Mutations in a minibinder against a Sinobaca YwpF-like protein

The surface covered by the binder was a stretch of β-strands and adjoining loops on the YwpF-like protein from Sinobaca, with hydrophobic side chains lying among polar and charged ones. All structures and binding effects described here were computed, and none was measured.

Target sequence, possibly one domain of the protein: MKTFRLVSFQCLEQEDGEIVHLPIPLKEGLIINREEKDGSWLINAVVDRDQETWFIHSRDQENPLVIEVIITDPRNEPAIMTGTVMDQSDLSEGISLLIKAKMAGGQEDVSQMILEDLAKEGYTGTEMIEEFQVRKKNSRIRSAKMAQRIFESFGSTN

Starting binder, 89 residues: SDVVEEIIRIVEENMDSINNPEDLEELKRRVKEIMREDGSDNYSDYLKIIMFLKVAVFMMGEGSSKEMINELLRHALEEVKELEEEEER

Folding the sequences together gives this model.
């Protein structure tokens, strides 16, 4: 079992085919890799009470939360996870959320998704290569592509 | 500080006697009471201890072993000791 400081927590949502990053300010954050066979992680996030309404709406959805986290150091690469809220409790400091989550797969598909976008936008030749390198280096674009794939998988299960 | 030492003592005294989620809930309650009696305006200094205890309750309820719970509580004690070191600045 390994424990880490949760430095950044954002919810990712889809609106009209676009990925929206919703930063959730943390009063305190803890993330734990249980190293269990199910691959589950535990997140305990303490947030301001003004986040309660947003959180209740997110919890009522049938699909897992799609979240982006940064662990230990603010300069670390963001990770995309899917998770379910397991507990919510009041503290004097705010709301404590307990989330059971798993690391998302599919980072290897991100390059293909970027290239498909560039082709649809009319890029060709040298301009396509240059723009691909710009987008590939952008962690926000990579996170959005991973989230887009996750949201697409939710629609295919039925 | 006296609050840090009290929290360390209570967690260490109870680690070996924790056998069910109710034991952990009682430990969590005792830690919260110490924090409130201190009158601290900044619960964030001790908030991580409560967060570790909440995780411990959840893990035990899912059937995690006592060894895993004790490992988690050792992490909580390390956080308390780091708070003591930072307090001296």
């Amino acid at each position: 079992m390994k424990t880490f400081r949760l430095v950044s927590f954002q919810c990712l949502e889809q609106e009209d085919g676009e990925i929206v990053h919703l930063p959730i300010p943390l009063k305190e954050g803890l993330i734990i890799n249980r190293e269990e066979k199910d691959g589950s992680w535990l997140i305990n996030a303490v947030v301001d009470r003004d986040q309660e309404t947003w959180f209740i709406h997110s919890r009522d959805q049938e699909n897992p939360l799609v979240i982006e986290v940064i662990i230990t150091d603010p300069r670390n690469e963001p990770a995309i996870m899917t998770g379910t809220v397991m507990d919510q409790s009041d503290l004097s400091e705010g709301i404590s959320l307990l989330i059971k989550a798993k690391m998302a797969g599919g980072q290897e598909d991100v390059s293909q998704m970027i290239l498909e976008d560039l082709a649809k936008e009319g890029y060709t030749g040298t301009e396509m290569i240059e723009e691909f390198q710009v987008r590939k280096k952008n962690s926000r674009i990579r996170s959005a592509k991973m989230a887009q794939r996750i949201f697409e998988s939710f629609g295919s299960t039925n | 500080s006296d609050v840090v030492e009290e929290i360390i003592r209570i967690v260490e005294e109870n680690m070996d006697s924790i056998n069910n989620p109710e034991d952990l809930e009682e430990l969590k309650r005792r830690v919260k009471e110490i924090m409130r009696e201190d009158g601290s305006d900044n619960y964030s200094d001790y908030l991580k201890i409560i967060m570790f205890l909440k995780v411990a309750v959840f893990m035990m309820g899912e059937g995690s072993s006592k060894e895993m719970i004790n490992e988690l509580l050792r992490h909580a004690l390390e956080e308390v000791k780091e708070l003591e070191e930072e307090e001296e600045r």

The binder laid its third helix across the target's L30, I32, L42, V46 and L98, between the acidic E28 and D87, while its fourth helix reached the target's M1, T3 and E36. Mutations always refer to the binder. Each mutant was compared with the parent sequence, meaning the best design up to that point.

K48R/F52R, both in helix 3, scored below the starting sequence. R48 kept the salt bridge to target E28 but no longer packed against it. F52 had rested on target T3 and L30, whereas R52 reached only L30. Replacing an aromatic ring with a charge beside a leucine was a plausible cost.

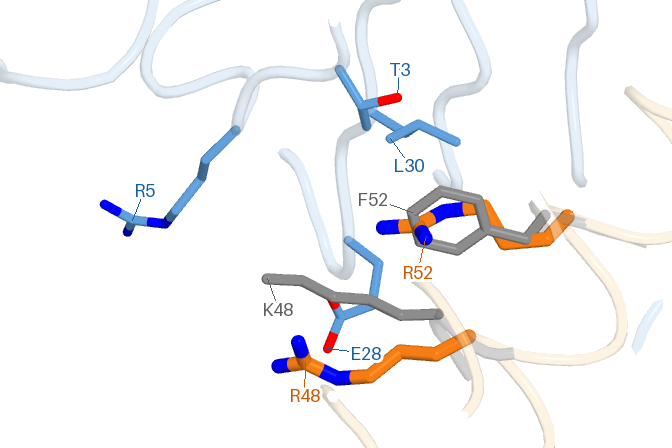
K48R/F52R near target T3, R5, E28 and L30, with old side chains in gray, new ones in orange and target residues in blue. Each close-up shows one of several predicted models, with close polar atoms joined by dashes; the text follows the consensus of the predictions, so the two can differ.

With M51H/K54R, predicted affinity fell sharply. In the middle of helix 3, M51 had lain against target E28, G29, L30, N44 and V46, and K54 had paired with target D87 and hydrogen bonded to S89. The mutant could not be placed reliably. A rigid histidine ring may have fitted poorly where a flexible chain had been.

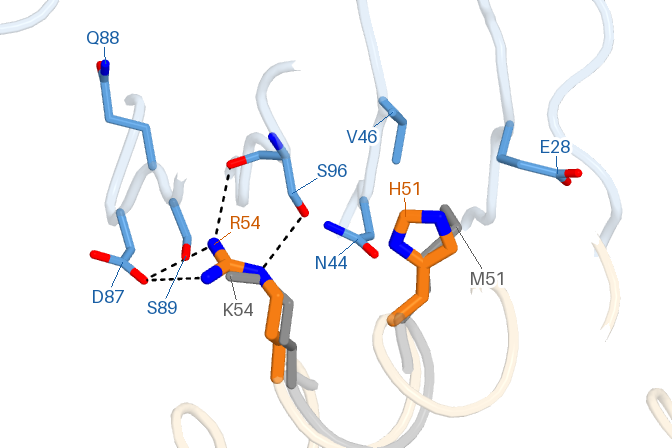
M51H/K54R with target E28, N44, V46, D87 and S89.

F58P/S64G was predicted to be strongly deleterious, and its binding mode was uncertain. F58 in helix 3 had covered target L42, M86 and L98, while the loop residue S64 only grazed target R34. Proline was the likelier cause, since it both removes the aromatic ring and disrupts helical hydrogen bonding.

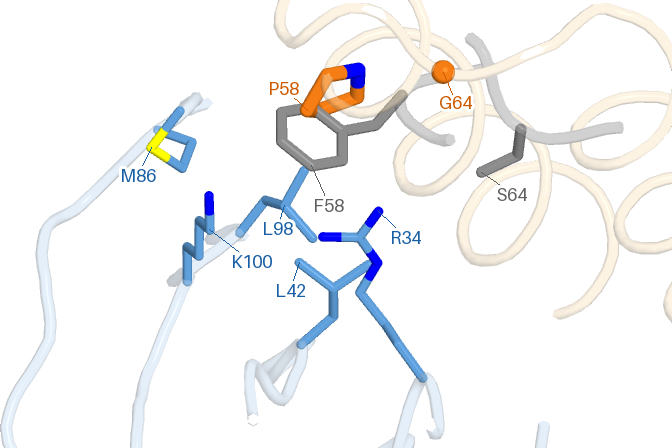
F58P/S64G with target R34, L42, M86 and L98.

L47D/M51V scored about level with the parent sequence and was not kept. In helix 3, L47 had packed against target E28, V46 and E93; D47 instead met L91 and hydrogen bonded to S92. The shorter V51 retained only target N44. The new polar bonds may have offset the lost packing.

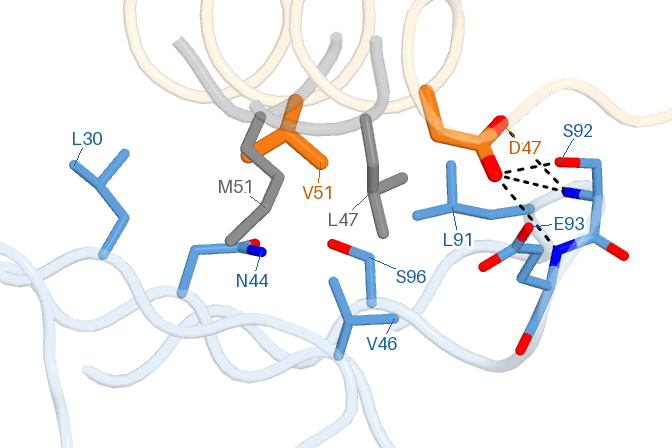
L47D/M51V with target N44, V46, L91, S92 and E93.

L47A/F58H scored far below the parent sequence, with no dependable model of the complex. Alanine shortened the side chain that had reached target V46, and histidine offered a smaller, more polar ring to the hydrophobic patch of target L42, M86 and L98. Either could have contributed.

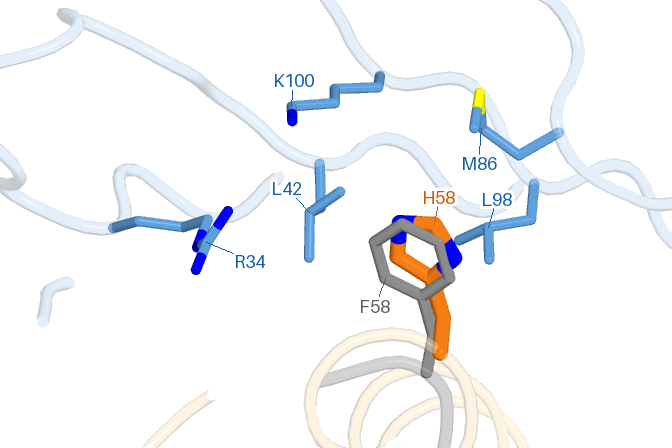
F58H with target L42, M86 and L98.

Predicted affinity rose with M51Q/F52Y, which became the parent sequence. Q51 preserved most of the methionine's packing and added hydrogen bonds to the backbone of target E28 and N44 and to the N44 side chain. Y52 stayed on target T3 and L30 and gained a hydrogen bond to T3. Both apparently added polar partners at little cost in shape.

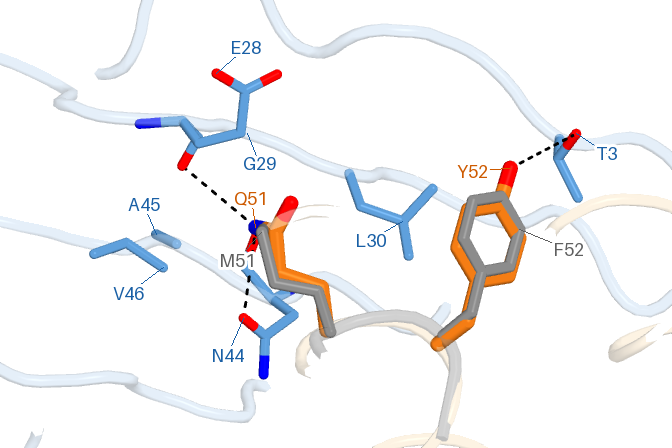
M51Q/F52Y with target T3, E28, L30, N44 and V46.

K28Y/K48R was superior by the score and was carried forward. In helix 2, K28 had made no lasting contact, but Y28 hydrogen bonded to target S89, and binder K32 now reached target D90 and L91. R48 kept the lysine's salt bridge to target E28 and bond to the G29 backbone, although it came near the like charge of target R5. The gain could not be divided between the two.

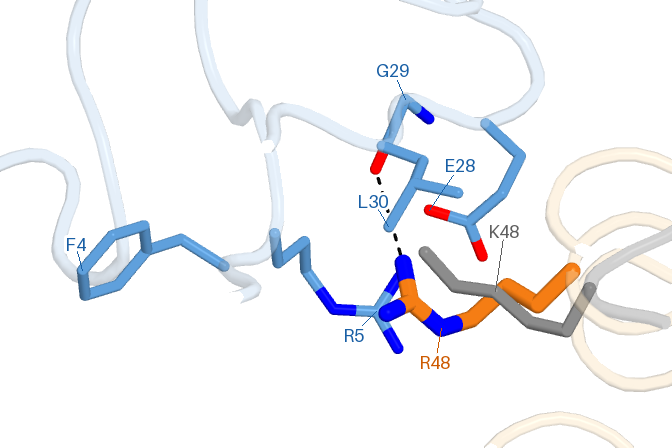
K48R with target R5, E28 and G29.

Y28K/F58A was far inferior by the score. Restoring the lysine removed the hydrogen bond to target S89. A58 touched only target L98, giving up the phenylalanine's contacts with L42 and M86, which probably left that hydrophobic patch poorly covered.

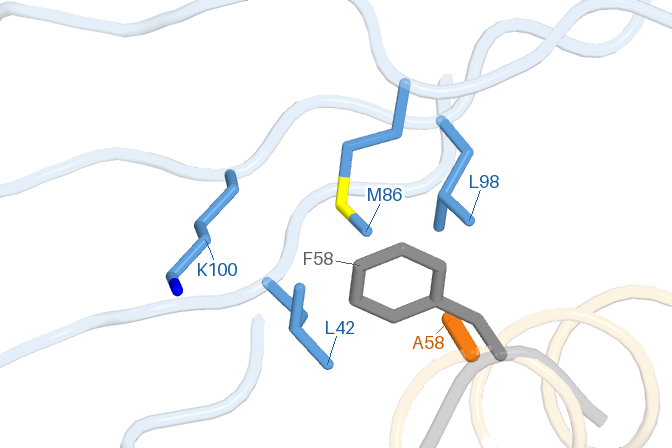
F58A with target L42, M86 and L98.

D41E/N42A, in the loop before helix 3, was predicted to be neutral, so the parent sequence stayed. E41 maintained the aspartate's hydrogen bond to target S92 and added one to its backbone, while A42 lost the asparagine's contact with target E93. These edge contacts either mattered little or cancelled out.

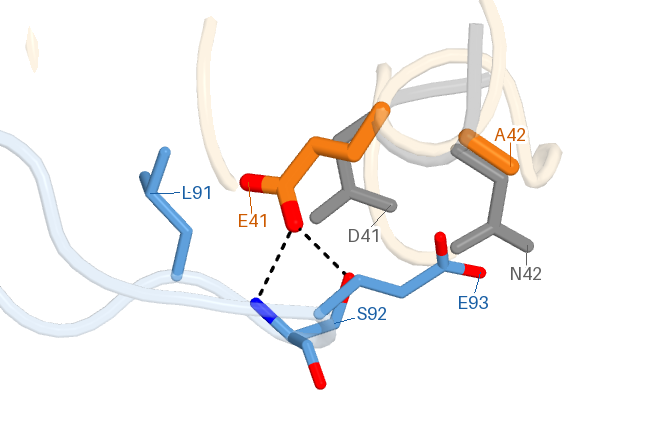
D41E/N42A with target L91, S92 and E93.

For Y52R/M59K, predicted affinity fell steeply and no trustworthy placement emerged. Y52 had lain on target T3 and L30, and M59, further along helix 3, on target M1 and L42. Both mutations brought positive charge to largely nonpolar surface, where shedding water would be costly.

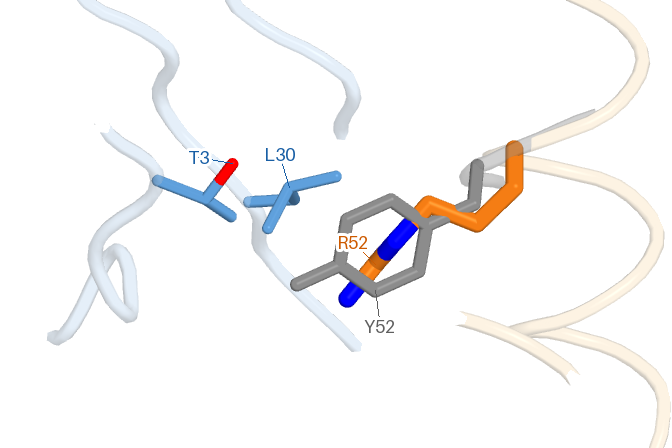
Y52R with target T3 and L30.

D41R/F58W was predicted to be beneficial and became the parent sequence. R41 gave up the loop's hydrogen bond to target S92 and found no stable partner. W58 occupied the same patch as the phenylalanine, on target L42, M86 and L98, and its larger ring may have covered it more fully. Binder Y43 also gained packing on target S92 and E93, so the tryptophan could not be credited alone.

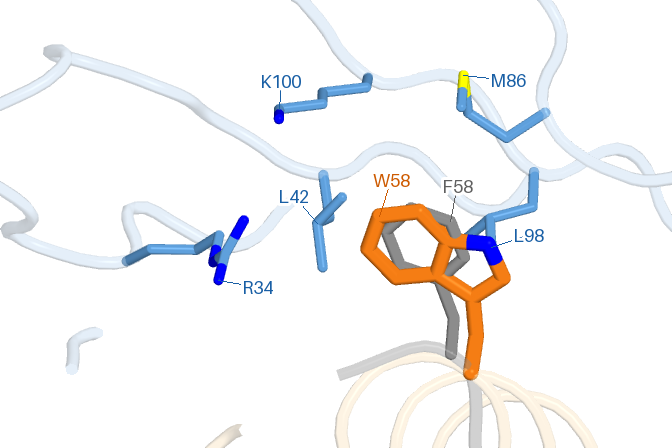
F58W with target L42, M86 and L98.

Y43H/S44Y, at the start of helix 3, scored below the parent sequence. H43 kept the tyrosine's contact with target E93 but lost S92. S44 had formed a backbone hydrogen bond to target E93, whereas the bulky Y44 merely brushed K27 and E28. This end of the helix seemed less well seated.

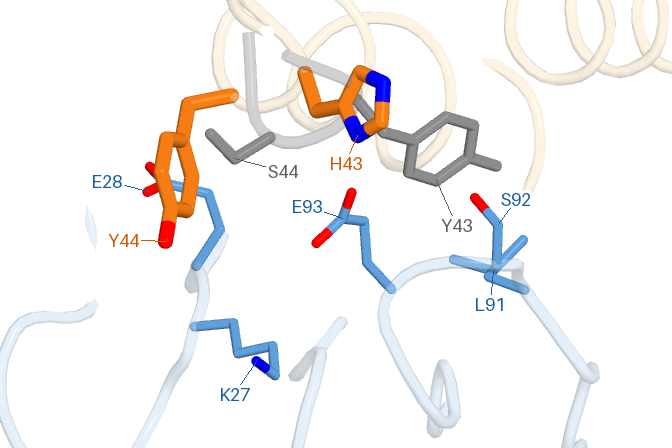
Y43H/S44Y with target K27, E28, S92 and E93.

K32L/S44A left predicted affinity essentially unchanged and was not retained. K32 in helix 2 had by then only skimmed target D90 and L91, and L32 skimmed L91. A44 lost the hydrogen bond to target E93, suggesting that this bond was dispensable.

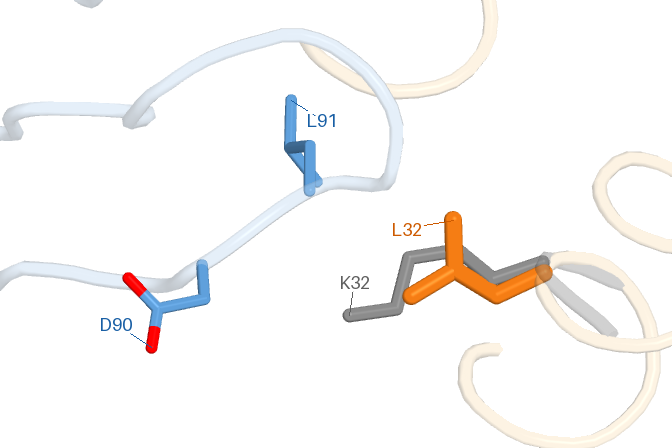
K32L with target D90 and L91.

Y28K/Y43R was inferior by the score. Y28 had been only loosely near target S89 and L91, and K28 made no persistent contact. R43 lost the tyrosine's packing on target S92 and E93 and formed no salt bridge with the glutamate. Here too, weaker packing at position 43 accompanied a decline.

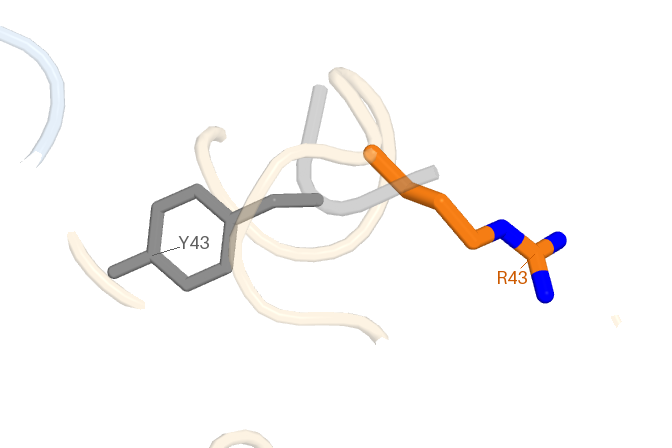
Y43R, with the old binder laid onto the new pose and no target residue close enough to be drawn.

M68F/L72F, both in helix 4, scored far below the parent sequence. F68 packed on target M1, which the methionine had hardly reached, and F72 added target I32 to the leucine's contact with M1. These contacts did not explain the drop. The rings may have crowded the binder's helices or shifted it on the target, as binder Y43, R48 and Q51 each lost some packing.

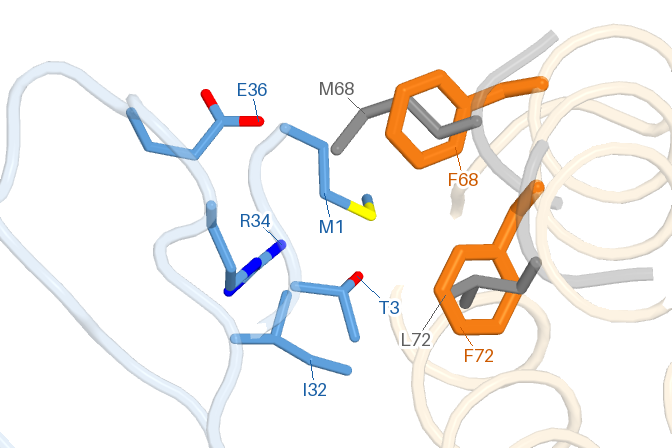
M68F/L72F with target M1, T3, I32, R34 and E36.

R48K/L72K was predicted to be highly deleterious. K48 kept its links to target E28 and G29, losing only the approach to R5. K72 still touched target M1, reached I32 and hydrogen bonded to T3. Since lysine had served at position 48 in earlier parents, a partly buried charge at 72 was the more likely problem.

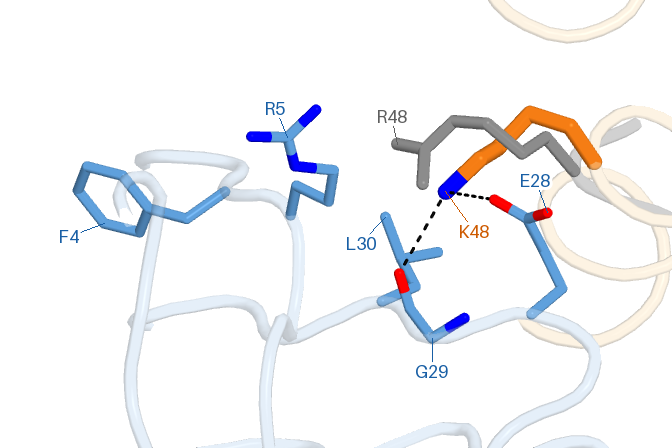
R48K with target R5, E28 and G29.

Predicted affinity fell with M59Y/E71I. Y59 kept the methionine's contact with target M1 but lost L42, and neighbouring W58 lost target M86. In helix 4, I71 packed on target M1 as the glutamate had. The rigid tyrosine may have disturbed the fit around the tryptophan.

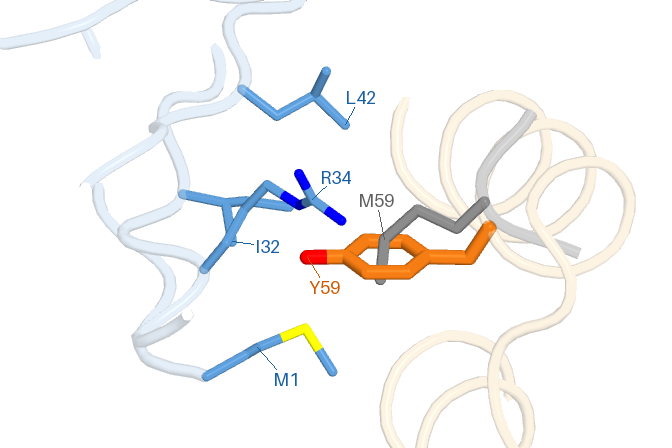
M59Y with target M1, I32, R34 and L42.

R36S/E71Q was about even by the score and was not adopted. Position 36 in helix 2 lay only lightly against target S92 with either side chain. Q71 still packed on target M1 and added a hydrogen bond to its backbone, without an evident predicted benefit.

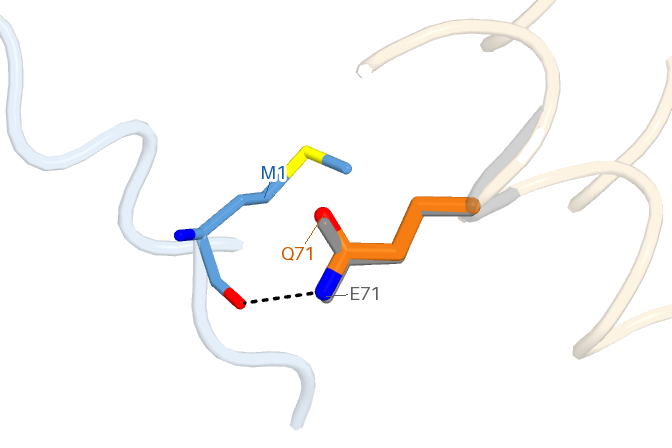
E71Q with target M1.

The best design carried K28Y/D41R/K48R/M51Q/F52Y/F58W. It scored far above the starting sequence, and its interface was predicted with confidence.

Final sequence: SDVVEEIIRIVEENMDSINNPEDLEELYRRVKEIMREDGSRNYSDYLRIIQYLKVAVWMMGEGSSKEMINELLRHALEEVKELEEEEER

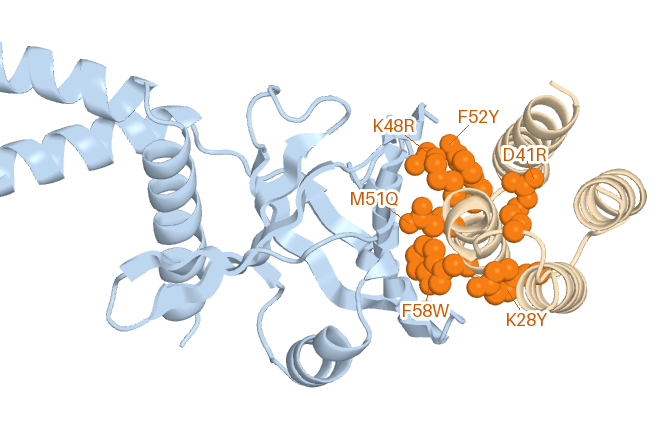
The final complex, with the target in pale blue, the binder in pale orange and side chains that differ from the start as orange spheres.

The predictions favored an interface carried by helix 3, with a large aromatic, preferably tryptophan, at binder position 58 over target L42, M86 and L98. They favored glutamine at 51 to pack and hydrogen bond around target E28 and N44, and tyrosine at 52 on target T3 and L30. Arginine or lysine at 48 and lysine at 54 matched target E28 and D87. Tyrosine at 43 suited target S92 and E93, while methionine at 59 and leucine at 72 suited the surface around target M1. Binder positions 32, 36, 41 and 42 appeared tolerant.

The predictions disfavored mutants with proline, alanine or histidine at 58, histidine at 51, positive charge at 52, 59 or 72, or aromatic rings at 59, 68 and 72. Every mutation was tested in a pair, so these preferences for single positions remained inferences.